# Mutating a minibinder against an HTH marR-type domain-containing protein

Target sequence: MAEQEVPLAEDVATEQDYERFARYRIAENGGDPEAFGLSYNVLHLAYMMITDYEALVHREQGWTMPGFRLMFKLWILGPTQPARLADLSGTTRSAMSNLINTLERAGLVERTRDDQDRRVVFVALTEEGRTAVSGVFPRQNGREARWFEVLDSGERAHMVELIRRVVAARPD

Starting binder sequence: PTKEELAFEEQFPVFLAAYQKQKQMEADGNDDEDEGQAVINDAKAKMHVVADKYLDGVTDDMVNYAWNRSLAYV

Every structure and outcome here reflects a computed prediction of the interface rather than a laboratory measurement.

## 1. p.Gln22Leu/p.Asn41Asp/p.Val50Ile

In the starting binder, our first reference, Gln22 on helix 1 hydrogen-bonds to and rests against target Thr92; Asn41 and Val50 on helix 2 make no lasting target contact. Upon mutation, the complex is predicted to form more readily. Leu22 gives up the hydrogen bond but packs against target Thr92 and Ser94, while binder Tyr19 and Gln37 gain hydrogen bonds to target Thr91 and Asn98, respectively. Nonpolar packing may help, although no mutation can be credited alone. This mutant becomes the reference.

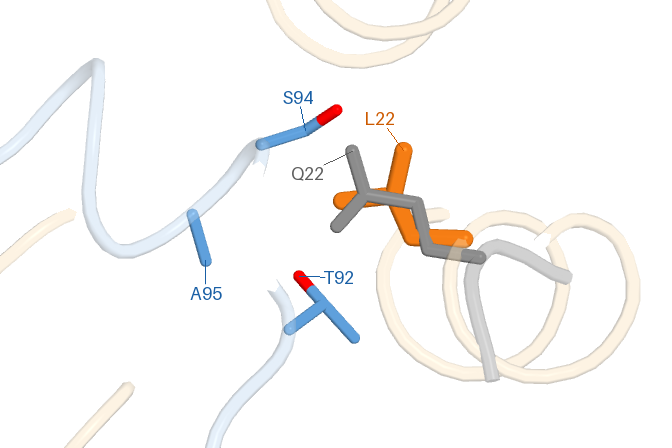
The p.Gln22Leu site beside target Thr92, Ser94 and Ala95, with the old side chain gray, the new one orange and target residues blue. Dashes in these pictures mark polar contacts in a single prediction; the discussion ignores those that don't recur across predictions.

## 2. p.Phe8Arg

Binder Phe8, on helix 1, has no persistent target partner. In the model, replacing it appears to enhance binding. Arg8 finds no steady partner either, and small packing shifts elsewhere do not explain the gain. The mutation is carried forward.

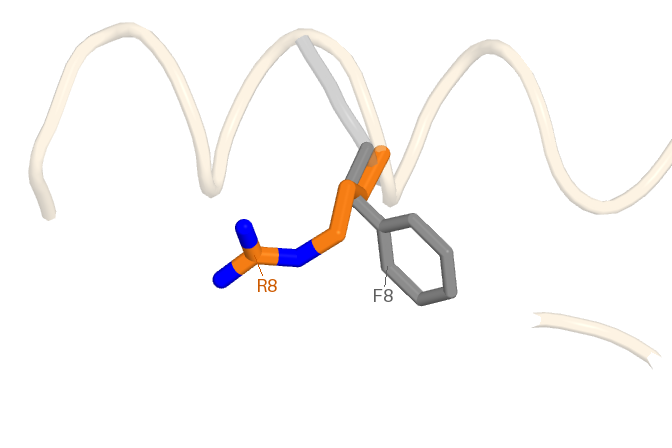
The p.Phe8Arg site, with no target residue near enough to draw.

## 3. p.Gln11Met/p.Lys44Met/p.Asn64Asp

Binder Gln11 makes no regular target contact, Lys44 hydrogen-bonds to target Asn98, and Asn64 on helix 3 hydrogen-bonds to Asn98 and Thr102. This mutant is expected to bind more strongly. Met11 remains unengaged and Met44 only grazes Asn98, but Asp64 retains the hydrogen bonds and adds a salt bridge to target Arg105. Charge pairing is a plausible, though not isolated, cause. All three mutations join the reference.

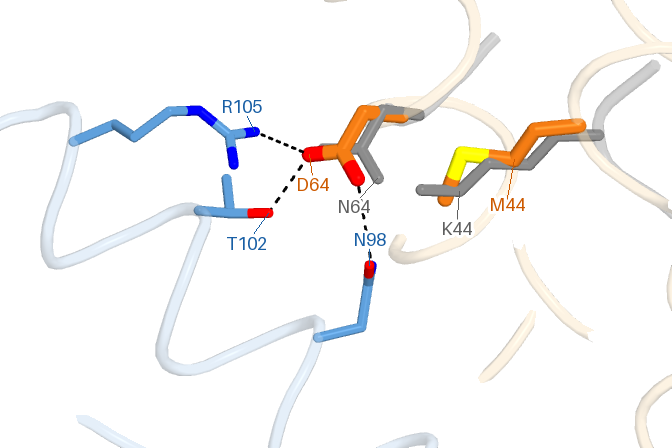
The p.Asn64Asp and p.Lys44Met sites with target Asn98, Thr102 and Arg105.

## 4. p.Ile40Thr

Binder Ile40, on helix 2, lies against target Ser94 and Asn98. The mutation renders the binder less potent in predicted binding. Thr40 scarcely reaches Asn98, suggesting that the smaller, more polar side chain underfills this space. The reference stands.

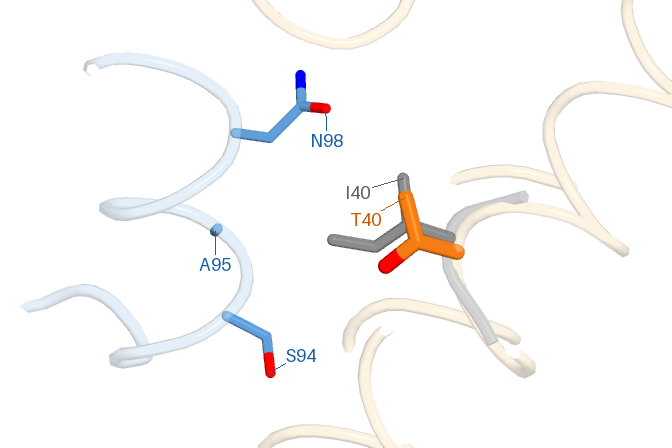
The p.Ile40Thr site with target Ser94, Ala95 and Asn98.

## 5. p.Arg69Leu

Binder Arg69, on helix 3, packs against target Glu54 and Thr64 and forms a salt bridge with Glu54, despite lying near the target's positive Arg59. Upon mutation, the modeled complex forms less readily. Leu69 preserves the packing, so the missing salt bridge is the likely cost. Arg69 stays.

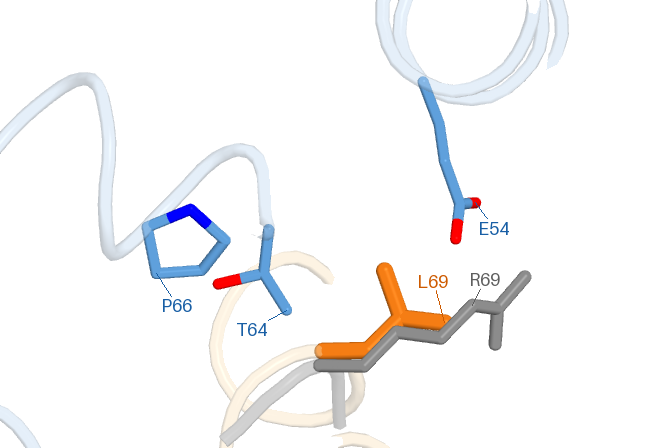
The p.Arg69Leu site with target Glu54, Thr64 and Pro66.

## 6. p.Gln37Asn/p.Asn68Val/p.Ala72Leu

Binder Gln37 hydrogen-bonds to target Asn98. On helix 3, Asn68 hydrogen-bonds to target Asn98 and Thr102 and touches Leu99, while Ala72 sits against target Pro66. Modeled together, these mutations appear to impair binding severely. No reliable arrangement of the complex emerges. Valine cannot make asparagine's side-chain hydrogen bonds, and leucine may crowd Pro66, but both explanations are conjecture. The mutant is discarded.

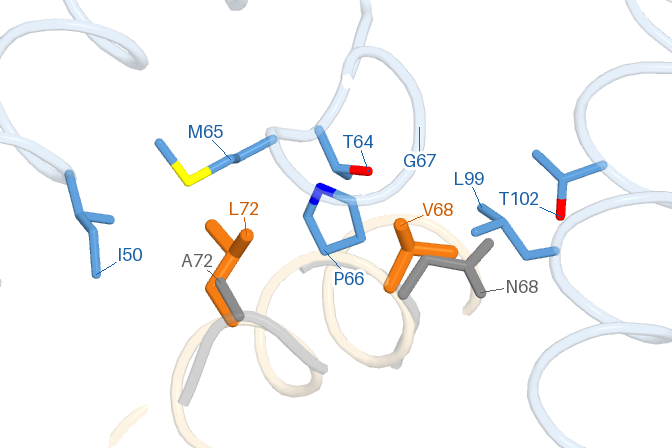
The p.Asn68Val and p.Ala72Leu sites, overlaid on the reference pose, near target Thr64, Pro66, Leu99 and Thr102.

## 7. p.Glu26Leu/p.Ile40Gln/p.Asn68Gln

Binder Glu26 touches target Thr92 and hydrogen-bonds to the Arg93 backbone; Ile40 and Asn68 both contact target Asn98. This mutant is predicted to bind far less strongly, and its placement is uncertain. Glutamine retains the amide at position 68 but may extend it too far, although either accompanying mutation could be responsible. The reference is unchanged.

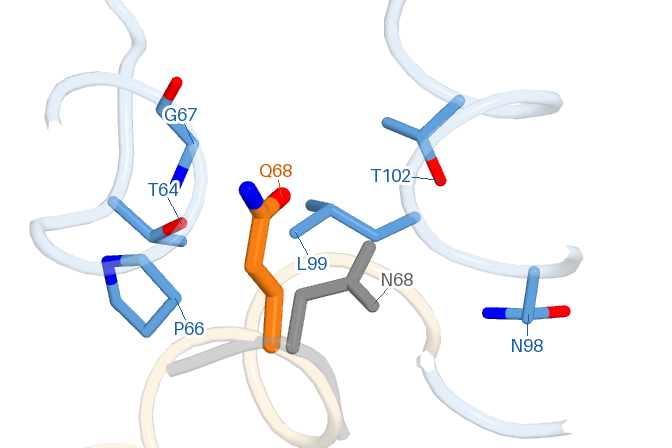
The p.Asn68Gln site, overlaid on the reference pose, near target Asn98, Leu99 and Thr102.

## 8. p.Lys23Leu/p.Arg69Gln/p.Tyr73Arg

Binder Lys23 leans on target Thr92, Arg69 pairs with Glu54, and Tyr73 covers target Tyr47 and Ile50. These mutations render the binder much less potent in computed binding. Leu23 still meets Thr92, but Gln69 offers Glu54 only a hydrogen bond, and Arg73 merely brushes target Tyr47 and Thr51. Binder Asn68 also loses its bond to Asn98. Lost charge pairing and aromatic packing probably both contribute. None is kept.

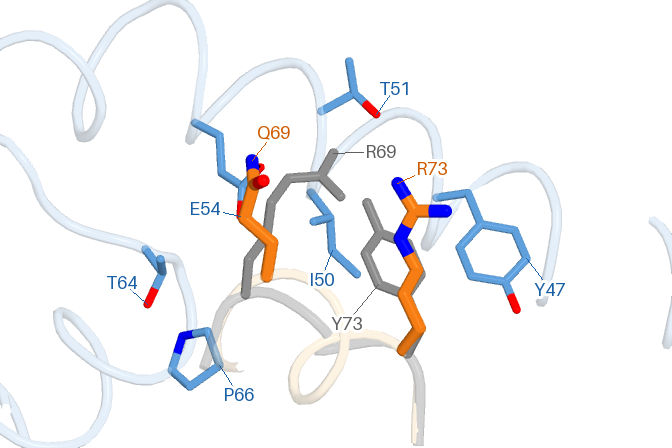
The p.Arg69Gln and p.Tyr73Arg sites with target Tyr47, Ile50, Thr51 and Glu54.

## 9. p.Met44His

Binder Met44 makes only glancing contact with target Asn98. Upon mutation, the complex is predicted to form about as readily. His44 is equally marginal, suggesting a tolerant position. The hydrogen bond from binder Gln37 to Asn98 disappears without evident cost. The reference keeps Met44.

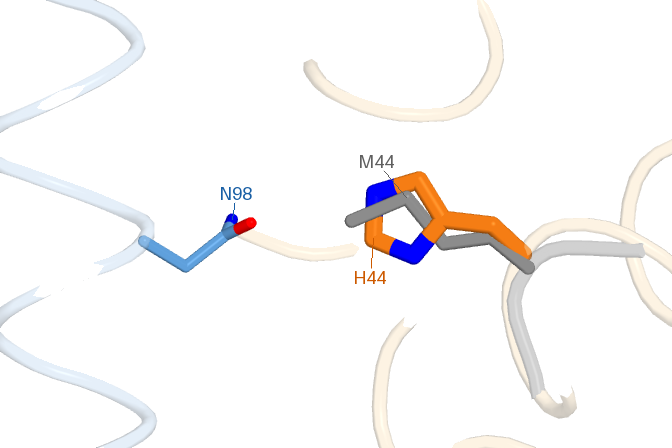
The p.Met44His site beside target Asn98.

## 10. p.Leu22Phe

Binder Leu22 nestles against target Thr92 and Ser94. In the model, this mutation appears to impair binding greatly. Phe22 keeps those partners and adds target Ala95, but binder Lys23 loses Thr92 and Gln37 loses its bond to Asn98. The bulky ring may displace neighboring contacts. Leu22 is retained.

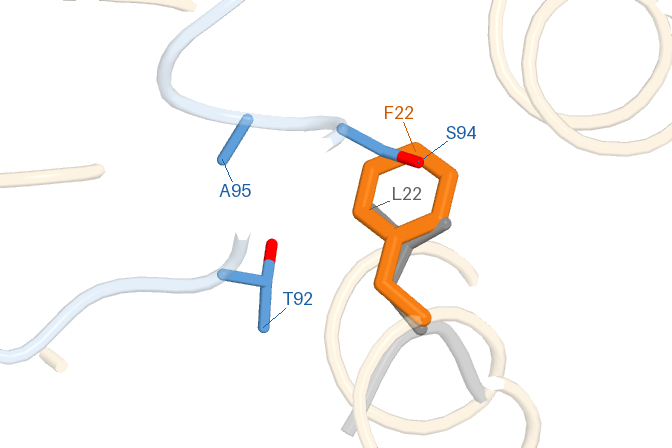
The p.Leu22Phe site with target Thr92, Ser94 and Ala95.

## 11. p.Glu26Lys/p.Tyr65Val/p.Asn68Gly

Binder Glu26 bonds to the target's Arg93 backbone, and Asn68 to Asn98 and Thr102. Tyr65 lies along target loop residues Trp63 and Thr64, hydrogen-bonding to the Trp63 backbone. This mutant is expected to bind much less strongly. Lys26 bonds to the target's Thr91 backbone instead, Val65 and Gly68 hardly reach the target, and binder Tyr19 and Leu22 lose packing. New contacts with Arg93 apparently cannot compensate. The mutant is set aside.

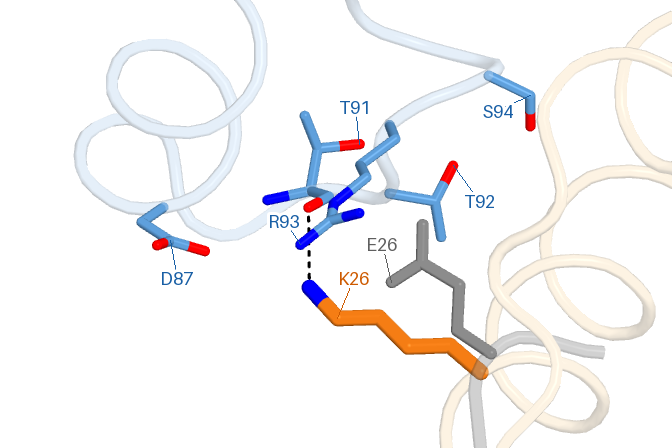
The p.Glu26Lys site with target Asp87, Thr91, Thr92, Arg93 and Ser94.

## 12. p.Gly36His

Binder Gly36, on helix 2, just skims target Ser94. The mutation renders the binder less potent in predicted binding. His36 packs against and hydrogen-bonds to Ser94, but binder Gln37 and Ile40 lose contact with target Asn98. The added bulk may push helix 2 away. Gly36 remains.

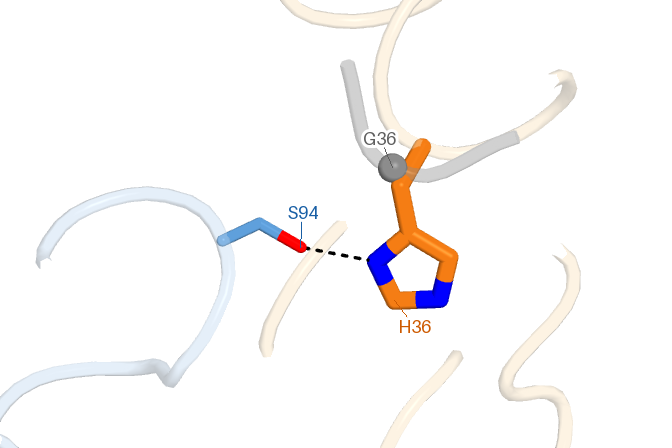
The p.Gly36His site beside target Ser94.

## 13. p.Ile40Lys/p.Tyr65Ile/p.Asn68Pro

Binder Ile40 packs against target Ser94 and Asn98, Tyr65 against Trp63 and Thr64, and Asn68 against Leu99. Upon mutation, the complex is predicted to form far less readily, with no dependable binding geometry. Proline removes the hydrogen-bonding amide and may distort helix 3, but its effect cannot be separated from the others. The reference stands.

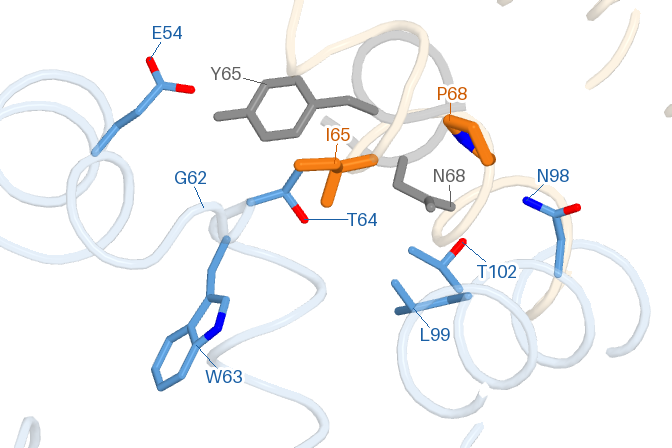
The p.Tyr65Ile and p.Asn68Pro sites, overlaid on the reference pose, near target Trp63, Thr64, Asn98 and Thr102.

## 14. p.Lys23Glu/p.Gly36Trp/p.Ala72Arg

Binder Lys23, Gly36 and Ala72 adjoin target Thr92, Ser94 and Pro66, respectively. As modeled, the combination appears to impair binding severely. The binder cannot be placed with confidence. Large side chains at two snug positions may obstruct docking, though the charge reversal could also matter. None is adopted.

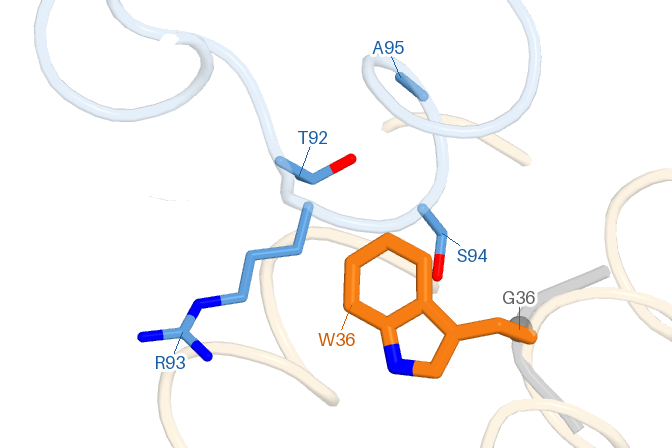
The p.Gly36Trp site, overlaid on the reference pose, near target Thr92, Arg93, Ser94 and Ala95.

## 15. p.Leu22Ala/p.Met44Phe/p.Tyr73Ile

Binder Leu22 packs against target Thr92 and Ser94, Met44 grazes Asn98, and Tyr73 spans Tyr47 and Ile50. This mutant is predicted to bind far less strongly. Ala22 makes only faint contact, Phe44 remains peripheral, and Ile73 loses Ile50. Reduced packing at positions 22 and 73 is a likely explanation. The reference is retained.

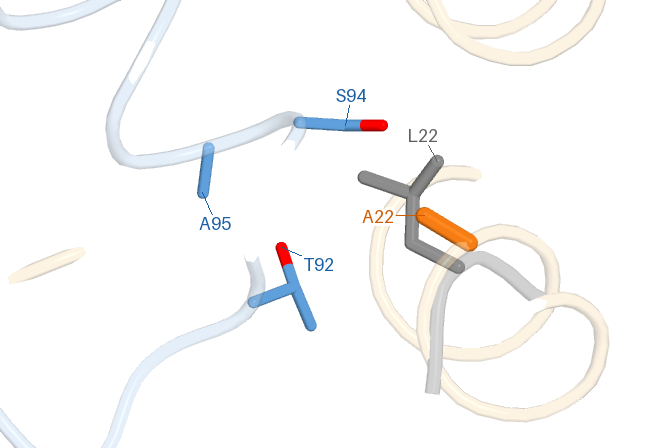
The p.Leu22Ala site with target Thr92, Ser94 and Ala95.

## What the target favors

The best design is mutant 3, carrying p.Phe8Arg/p.Gln11Met/p.Gln22Leu/p.Asn41Asp/p.Lys44Met/p.Val50Ile/p.Asn64Asp. Its interface is confidently modeled, and its predicted binding far exceeds that of the starting binder.

Final sequence: PTKEELAREEMFPVFLAAYQKLKQMEADGNDDEDEGQAVIDDAMAKMHVIADKYLDGVTDDMVDYAWNRSLAYV

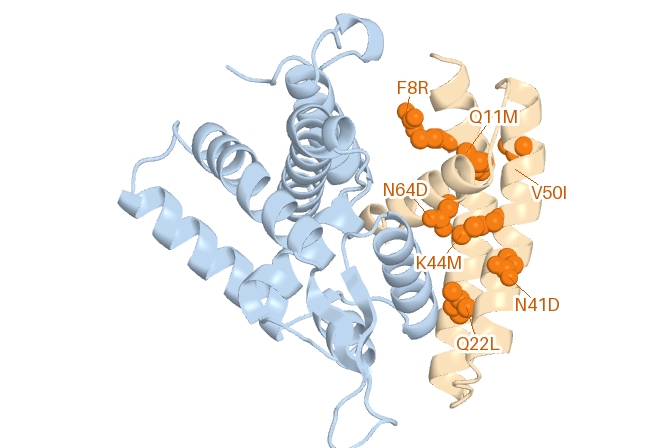
The final complex, with the target pale blue, the binder pale orange and side chains that differ from the start as orange spheres.

Around target Thr92, Ser94 and Asn98, the predictions favor medium-sized aliphatic side chains at binder positions 22 and 40 and glycine at 36, with Tyr19, Lys23 and Glu26 completing the contact with Thr92.

On binder helix 3, they favor complementary charges: Arg69 facing target Glu54 and, less certainly, Asp64 facing Arg105. They also support keeping Asn68 for hydrogen bonds to target Asn98 and Thr102, a small Ala72 against Pro66, Tyr65 against Trp63 and Thr64, and Tyr73 against Tyr47 and Ile50, although these residues are changed only in combinations.

The models argue against bulky rings at 22 or 36, a small polar residue at 40, and neutralizing position 69. An added contact is no guarantee of better predicted binding when neighboring contacts are lost.